# Nanobody mutations at a helical surface of the Tn5252 relaxase

The nanobody described here covers a helical surface of the Tn5252 relaxase from Streptococcus, where aspartates and glutamates lie among hydrophobic side chains. All structures, and all gains or losses of binding, are computed rather than measured.

Target sequence: MIELSNTNKQYQEIKDELVLEIAEIDMKLEETQEKIATLNKMAEVLINLKSEDEIGRKLARYDFSKLNLTESTSLENVNEEIRVLQENLDYYLYEFEKRAIRLEIFVSTLNMEKMFS

Starting nanobody: QVQLQESGGGLVQAGGSLRLSCTTSGFYFLLMTLSWFRQAPGEEREFVGRIRSIVVIIRYADSVKGRFTISRDNAKNTFYLQMNSLKTEDTAVYYCAARRYYRGYEYWGQGTQVTVSS

Modelled complex:
């Protein structure tokens, strides 16, 4: 009983550390996705400012002011920033998936050890 | 063999409240991305809200912010949609969905009807 409790403590500490690593990556993923979503809105507004549709242009000018865009904001720069952030997103997705698989395996191992203890 | 089961739907008067539940199995619950969607007749399925992963990261559709709240109970492998200040336009079939990690197939429940009467 006491020896099993110490082993469970060690496994719980390892699990908690992995959970923390995953949580940090999860927050980076959310931050990156939110930045990309905002930049996609900006890009759409910049495209629609040149639209043939008069209603589309009016809505774009309204959204332009709401997003605090400036005359120095270019579609090319927005798209480049999206590209860089997409690369960062791909990196964090890979790092998340690796650790998520490890956590699932680790939890499964803990459950099997409890069954055979 | 991910399984999802919604419950808690029903008929409620406008201004009222309702809580939906979605019980999950098949994957480690803390690694799931868990979502609520809804679909009114003749309309496309609409995102309502999402709770993600180990860190409680919650996002809502603009149409429900401030009225709907997502929470979860990790011990029961269950997540919830608390719907307050209900409007007739909230009438729809509500679906829960789960995805393992960030990528892969999304698994869906069968749906539960919510009807808001005036």
């Amino acid at each position: 009983m006491i020896e099993l409790s110490n082993t469970n403590k060690q496994y719980q500490e390892i699990k908690d550390e992995l959970v923390l690593e995953i949580a940090e990556i999860d927050m980076k993923l959310e931050e990156t996705q939110e930045k990309i979503a905002t930049l996609n809105k900006m890009a759409e507004v910049l495209i629609n400012l040149k639209s043939e549709d008069e209603i589309g242009r009016k809505l774009a000018r309204y959204d332009f002011s709401k997003l605090n865009l400036t005359e120095s904001t270019s579609l090319e720069n927005v798209n480049e920033e999206i590209r860089v952030l997409q690369e960062n997103l791909d990196y964090y997705l890979y790092e998340f998936e690796k650790r998520a698989i490890r956590l699932e395996i680790f939890v499964s191992t803990l459950n099997m050890e409890k069954m055979f203890s | 063999q991910v399984q999802l089961q919604e419950s808690g739907g029903g008929l409620v008067q406008a201004g009222g409240s309702l809580r939906l539940s979605c019980t999950t199995s098949g994957f480690y619950f803390l690694l799931m991305t868990l979502s609520w969607f809804r679909q009114a007749p003749g309309e496309e399925r609409e995102f309502v809200g999402r709770i993600r992963s180990i860190v409680v990261i919650i996002r809502y559709a603009d149409s429900v912010k401030g009225r709907f709240t997502i929470s979860r109970d990790n011990a029961k492998n269950t997540f919830y949609l608390q719907m307050n200040s209900l409007k007739t336009e909230d009438t729809a079939v509500y679906y829960c969905a789960a995805r393992r990690y960030y990528r892969g197939y999304e698994y869906w429940g069968q749906g539960t009807q919510v009807t808001v009467s005036s």

Numbering is sequential along each chain and follows no antibody scheme. Every mutation is in the binder, and each trial modifies the running best, initially the starting nanobody.

## Trial 1: Y28V+L31H+R100H+Y102F

In CDR1, Y28 touches target L103 and V107, and L31 touches target I22, A100, L103 and E104. In CDR3, R100 pairs with target E104, while Y102 hydrogen-bonds to target D26 and meets L29, L93 and F96. Once these mutations are in the sequence, predicted affinity is lower. No reliable pose emerges, although losing the arginine's charge and the hydroxyl of Y102 plausibly contributes.

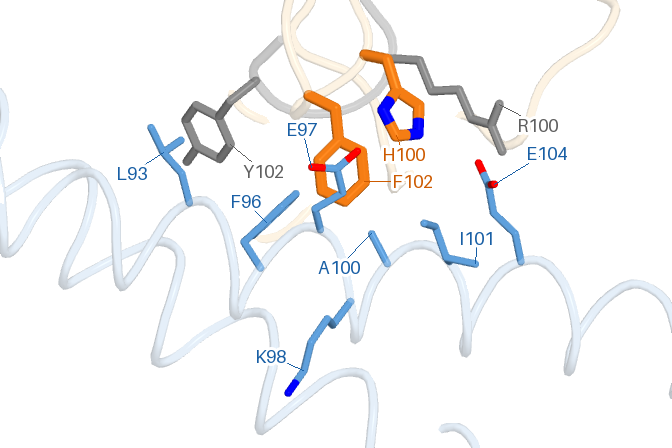
Y102F and R100H overlaid on the earlier pose, with old side chains gray, new ones orange and target residues, including L93, F96 and E104, blue. Each close-up shows one of several predicted models, with close polar atoms joined by dashes; the text follows the consensus of the predictions, so the two can differ.

## Trial 2: Y28F+V55S

Y28 rests on target L103 and V107, and V55 in CDR2 on target A23 and M27. When introduced into this binder, Y28F+V55S improves predicted binding, and both mutations are carried forward. F28 keeps the tyrosine's contacts and adds target E104. S55 stays against target A23 and hydrogen-bonds to D26. A small hydroxyl probably suits this carboxylate, but neither mutation is tested alone.

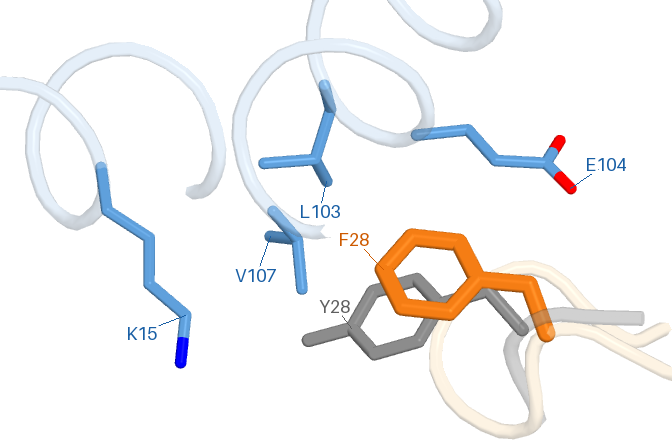
Y28F beside target K15, L103, E104 and V107.

## Trial 3: L31K+I57S

L31 sits among target I22, A100 and L103, while I57 in CDR2 lies against target D26, M27 and E30. The predicted consequence for complex formation is a large loss. The variant cannot be placed with confidence. One likely cost is putting a charged lysine among nonpolar side chains.

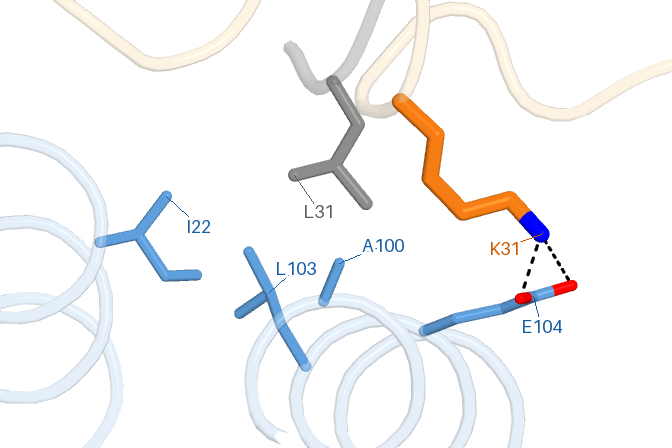
L31K with target I22, A100, L103 and E104.

## Trial 4: F28Y+L31F

F28 covers target L103, E104 and V107, next to L31 on target I22, A100 and L103. If F28Y+L31F is applied, binding is expected to go down. The bound arrangement is uncertain. Since the starting design accommodates tyrosine at 28, the bulkier ring at 31 is the likelier problem.

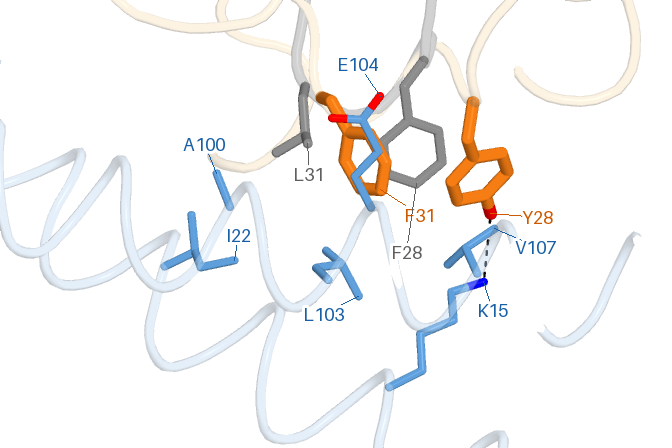
L31F and F28Y near target I22, A100, L103 and V107.

## Trial 5: R52Y+S55K

In CDR2, R52 forms salt bridges with target D26 and E30, and S55 hydrogen-bonds to the same aspartate. With R52Y+S55K in place, modelled binding is much weaker than for the running best. No dependable complex results. Tyrosine cannot form salt bridges, and a lysine at 55 apparently does not replace the missing charge.

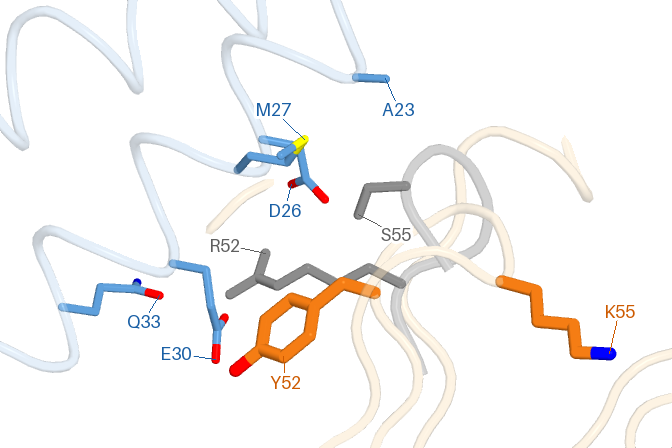
R52Y and S55K superimposed on the earlier pose, with target D26, E30 and Q33.

## Trial 6: I57P+R103N

I57 contacts target D26, M27 and E30, whereas R103 in CDR3 only grazes target E97. Once I57P+R103N is in the sequence, predicted affinity is far lower. There is no trustworthy pose to explain this. Proline may distort the CDR2 backbone, and asparagine removes positive charge facing an acidic surface.

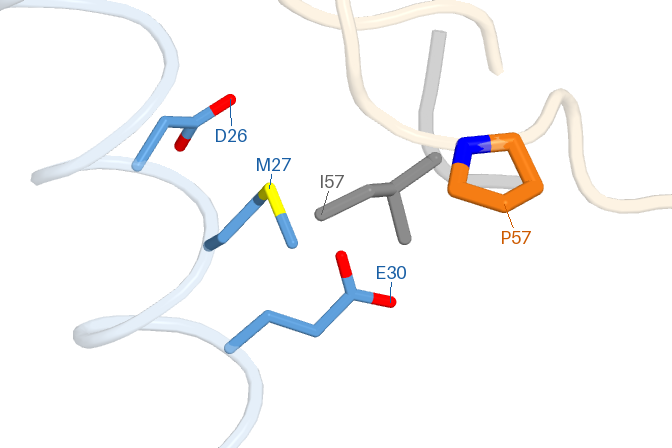
I57P beside target D26, M27 and E30.

## Trial 7: R52Y+I54V

R52 pairs with target D26 and E30, and its CDR2 neighbour I54 nestles against target V19, I22, A23 and D26. Introducing R52Y+I54V severely impairs predicted binding. The new contacts are unresolved. Both variants containing R52Y fare very poorly, which suggests that its salt bridges matter, though the shorter valine may add to the loss.

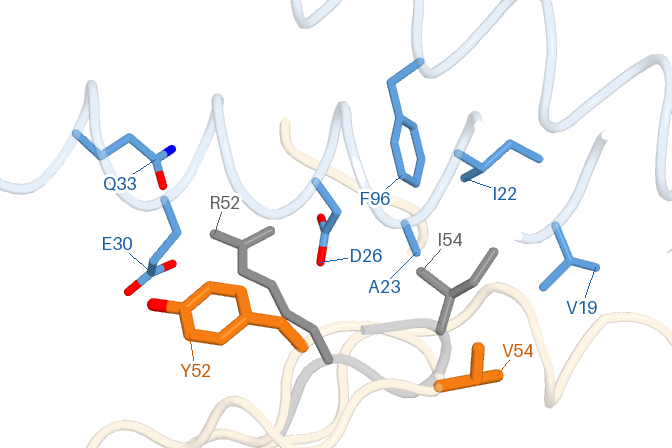
R52Y and I54V laid onto the earlier pose, with target V19, I22, D26 and E30.

## Trial 8: F28I+I54V+R59N+Y101R

F28 touches target L103, E104 and V107, and I54 the patch around target I22. R59 in CDR2 bridges target E30 and E34, while Y101 in CDR3 meets target A100 and hydrogen-bonds to E104. The computed effect on complex formation is a loss. Without a credible pose, the cause stays open among smaller hydrophobic side chains, lost salt bridges and the missing tyrosine.

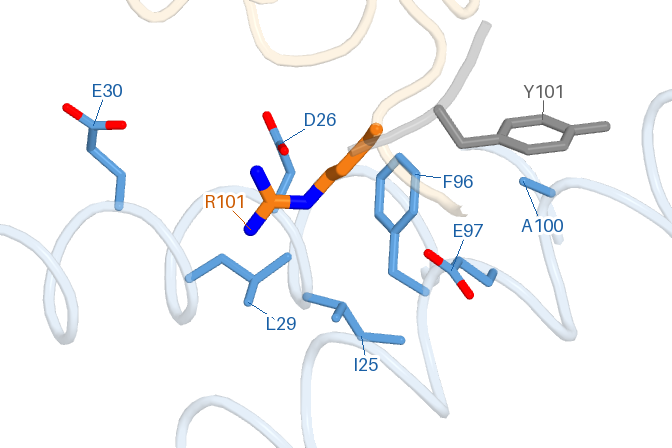
Y101R overlaid on the earlier pose, with target D26, L29, F96 and E97.

## Trial 9: I54V+R59K

I54 contacts target V19, I22, A23 and D26, and R59 pairs with target E30 and E34. If I54V+R59K is applied, predicted binding goes down. V54 no longer reaches target D26, and K59 pairs only with target E30. Both mutations preserve chemical character, so reach and shape probably matter: arginine's broad guanidinium spans neighbouring carboxylates more readily than lysine's amine.

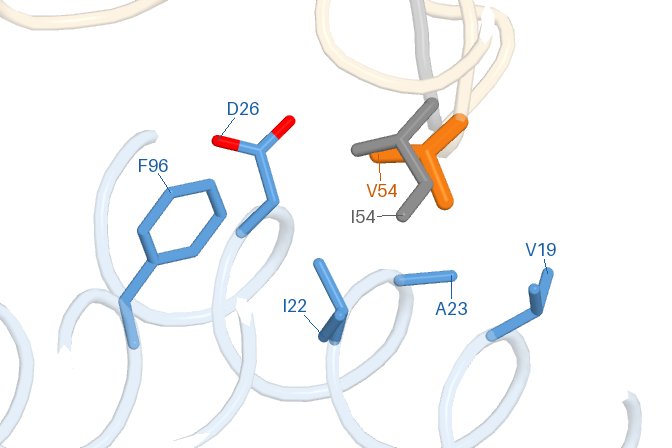
I54V among target V19, I22, A23, D26 and F96.

## Trial 10: F28K+I54Y+I57K+R103Y

F28 lies by target L103 and V107, I54 by target I22, and I57 by target M27, while R103 brushes target E97. With these mutations in place, predicted binding is far weaker than for the running best. The binder finds no well-defined position. Lysines replacing hydrophobic contacts and an oversized ring at 54 are both plausible causes.

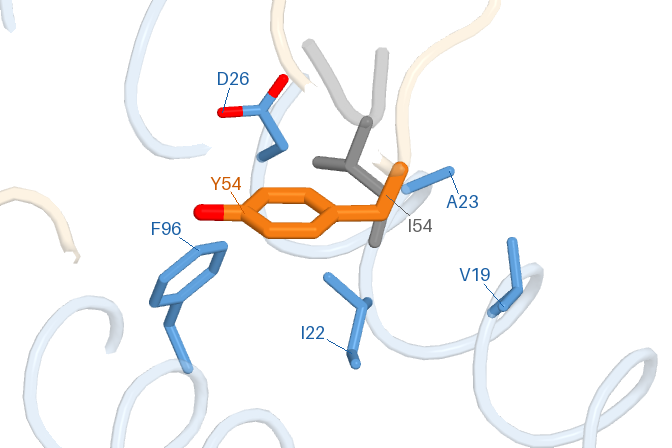
I54Y with target V19, I22, A23, D26 and F96.

## Trial 11: L31S+I54A

L31 touches target I22, A100 and L103, and I54 touches target V19, I22, A23 and D26. Once L31S+I54A is in the sequence, affinity is expected to be much lower. No reliable structure is obtained, but shortening both side chains probably leaves the hydrophobic patch around target I22 poorly covered.

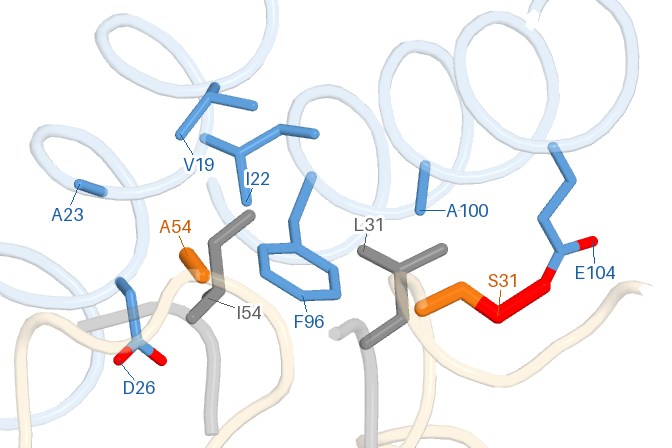
L31S and I54A near target V19, I22, A23 and A100.

## Trial 12: F29V+Y102L

F29 in CDR1 has no persistent target contact. Y102 hydrogen-bonds to target D26 and leans on L29, L93 and F96. Introduced together, these mutations improve predicted binding and enter the running best.

V29 also stays off the target. L102 gives up the hydrogen bond but retains the hydrophobic contacts. Elsewhere, binder R52, I54 and R59 gain packing against target E30, F96 and E34, respectively. The smaller leucine may let CDR2 settle closer, although an indirect effect of F29V is also possible.

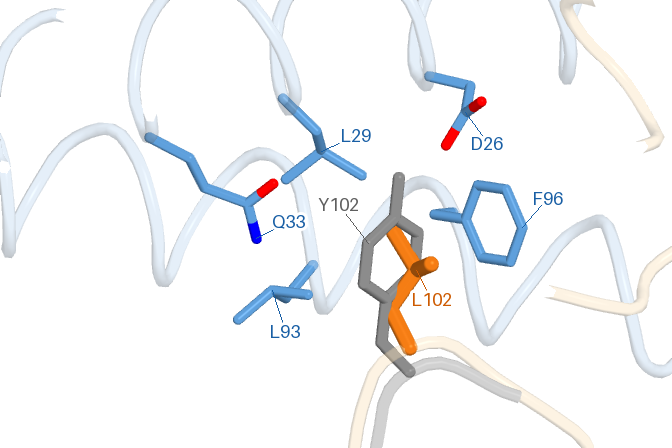
Y102L beside target D26, L29, Q33, L93 and F96.

## Trial 13: L34I+V56G+I57S+Y101T

L34 in CDR1 and V56 in CDR2 make no lasting target contact. I57 touches target M27 and E30, while Y101 meets target A100 and I101 and hydrogen-bonds to E104. The predicted consequence for complex formation is a gain, and all four mutations are kept.

S57 hydrogen-bonds to target E30, and T101 lies on target L93 and F96. Binder R100 gains packing on target F96 and a salt bridge to E97, and binder L31 reaches target E104. In exchange, binder I54, R59 and L102 lose packing against target F96, E34 and L29, respectively. A rearranged CDR3 and the new hydrogen bond may underlie the gain. I57S is tolerated here, which points toward L31K as the main liability in trial 3.

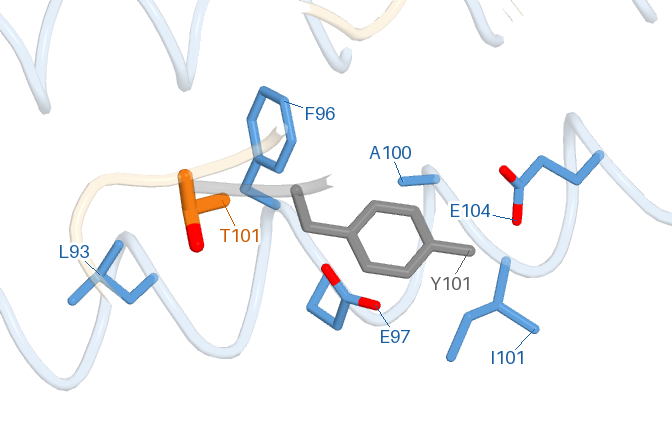
Y101T with target L93, F96, E97, A100 and E104.

## Trial 14: L31F+R103Y

L31 contacts target I22, A100, L103 and E104. R103 now forms a salt bridge with target D90 and rests on L93. If L31F+R103Y is applied, predicted binding falls sharply. F31 trades target I22 for F96, Y103 makes no stable contact, and binder R100 loses target F96. The missing salt bridge and a poorly fitting ring at 31 probably both contribute.

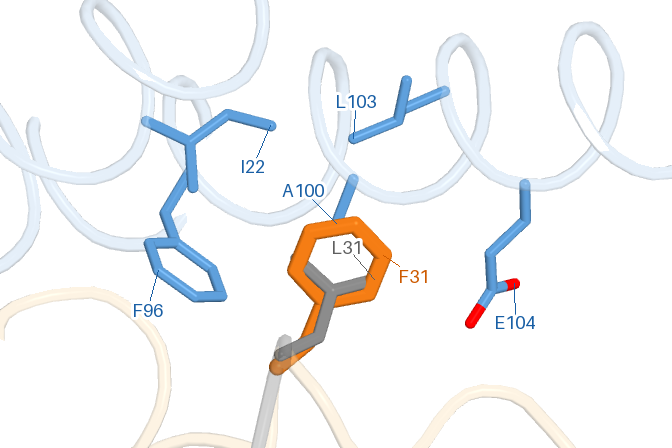
L31F among target I22, F96, A100, L103 and E104.

## Trial 15: L30I+I54A

L30 in CDR1 touches target V19, and I54 covers target V19, I22, A23 and D26. With L30I+I54A in place, modelled binding is weaker than for the running best. I30 only skims target V19 and L103, and A54 retains only target D26. A new backbone hydrogen bond between binder S55 and target D26 apparently cannot offset the lost hydrophobic packing.

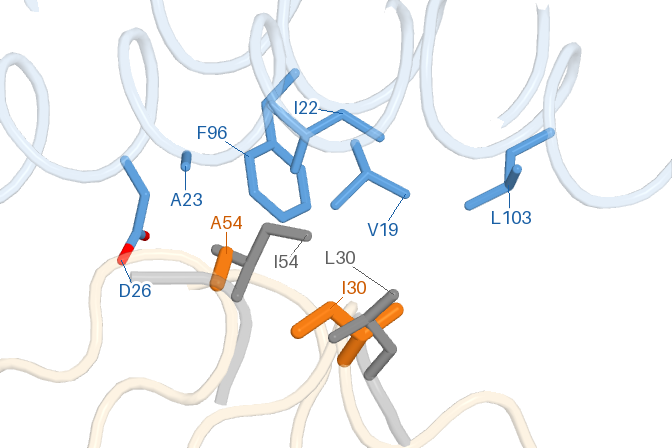
I54A and L30I near target V19, I22, A23, D26 and L103.

## Trial 16: L31K+I54A+L102R+R103D

L31 and I54 share the patch around target I22, L102 now touches target Q33 and L89, and R103 pairs with target D90. Once these mutations are in the sequence, computed affinity is far lower. The pose is undetermined. Hydrophobic packing is probably lost, and an aspartate at 103 may repel target D90.

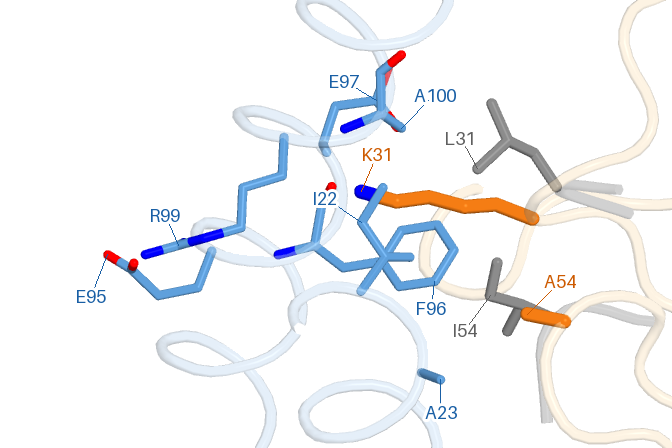
L31K and I54A superimposed on the earlier pose, with target I22, A23, F96 and A100.

## Trial 17: R50H+I54V+T101W+L102N

R50 in CDR2 pairs with target E30, and I54 covers the patch containing target V19. T101 touches target L93 and F96, and L102 target Q33 and L89. When introduced into this binder, the set impairs predicted binding.

H50 scarcely reaches target E30, V54 exchanges target V19 for F96, W101 lies on target F96, E97 and A100, and N102 only grazes target E97. Binder R100 and R103 lose their salt bridges to target E97 and D90, respectively, perhaps because the large tryptophan displaces CDR3.

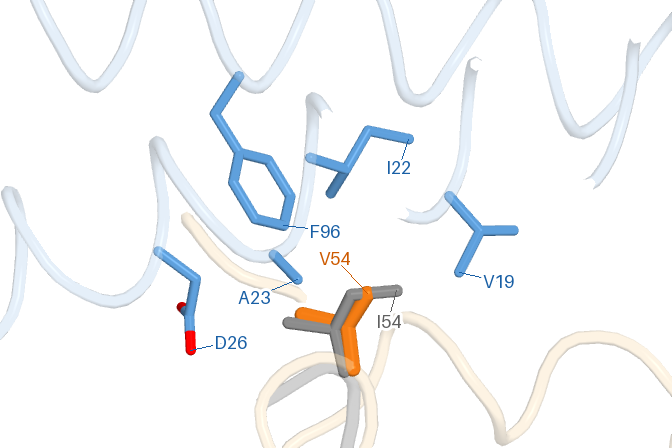
I54V beside target V19, I22, A23, D26 and F96.

## Trial 18: L31R+I54A

L31 sits against target I22, A100, L103 and E104, and I54 against target V19, I22, A23 and D26. The predicted effect on complex formation is a loss. R31 forms salt bridges with target E97 and E104 but leaves I22 and L103, while A54 touches only target D26 and F96. Binder R100 loses its bridge to target E104 and, like binder T101, its packing on target F96. The new arginine seems to compete for an acid already engaged, while hydrophobic contact is sacrificed.

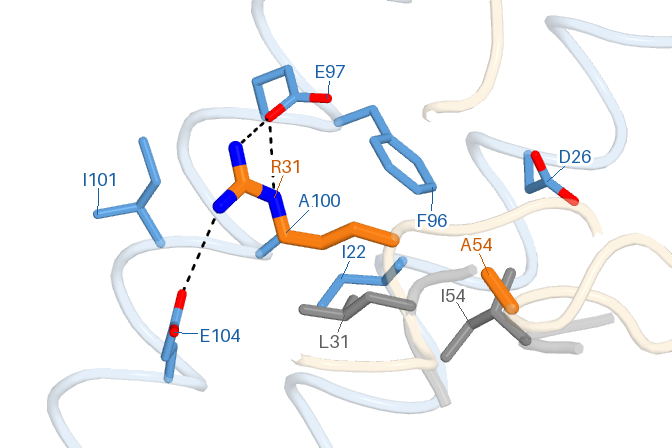
L31R and I54A with target I22, D26, F96, E97 and E104.

## The resulting design

The overall best is the design from trial 13, carrying Y28F+F29V+L34I+V55S+V56G+I57S+Y101T+Y102L. It is predicted to bind far better than the starting nanobody, with moderate confidence in the modelled interface.

Final sequence: QVQLQESGGGLVQAGGSLRLSCTTSGFFVLLMTISWFRQAPGEEREFVGRIRSISGSIRYADSVKGRFTISRDNAKNTFYLQMNSLKTEDTAVYYCAARRTLRGYEYWGQGTQVTVSS

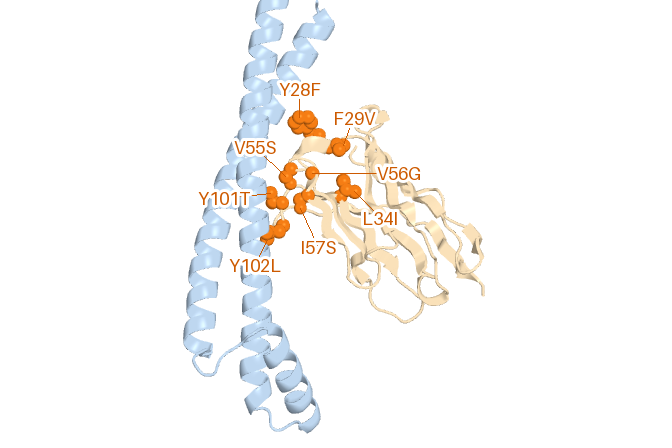
The whole final complex, with the target pale blue, the binder pale orange and side chains that differ from the start as orange spheres.

## What the predictions favor

The predictions favor hydrophobic side chains over target V19, I22, A23, A100, L103 and V107, supplied by binder F28, L30, L31 and I54. Medium-sized aliphatic residues appear best at 31 and 54. Every variant altering either has weaker predicted binding, although each also carries other mutations.

Against the target's acids, they favor arginines and small hydroxyls. Binder R50, R52 and R59 engage target D26, E30 and E34, supported by serines at 55 and 57, while binder R100 and R103 engage target D90, E97 and E104. Threonine at binder position 101 and leucine at 102 appear to suit the surface near target L89, L93 and F96 better than the original tyrosines.

The predictions argue against charge or an aromatic ring at binder position 31, shrinking or enlarging I54, proline or lysine at 57, and replacing the interface arginines. Even on this acidic surface, they do not favor new salt bridges made at the expense of hydrophobic packing.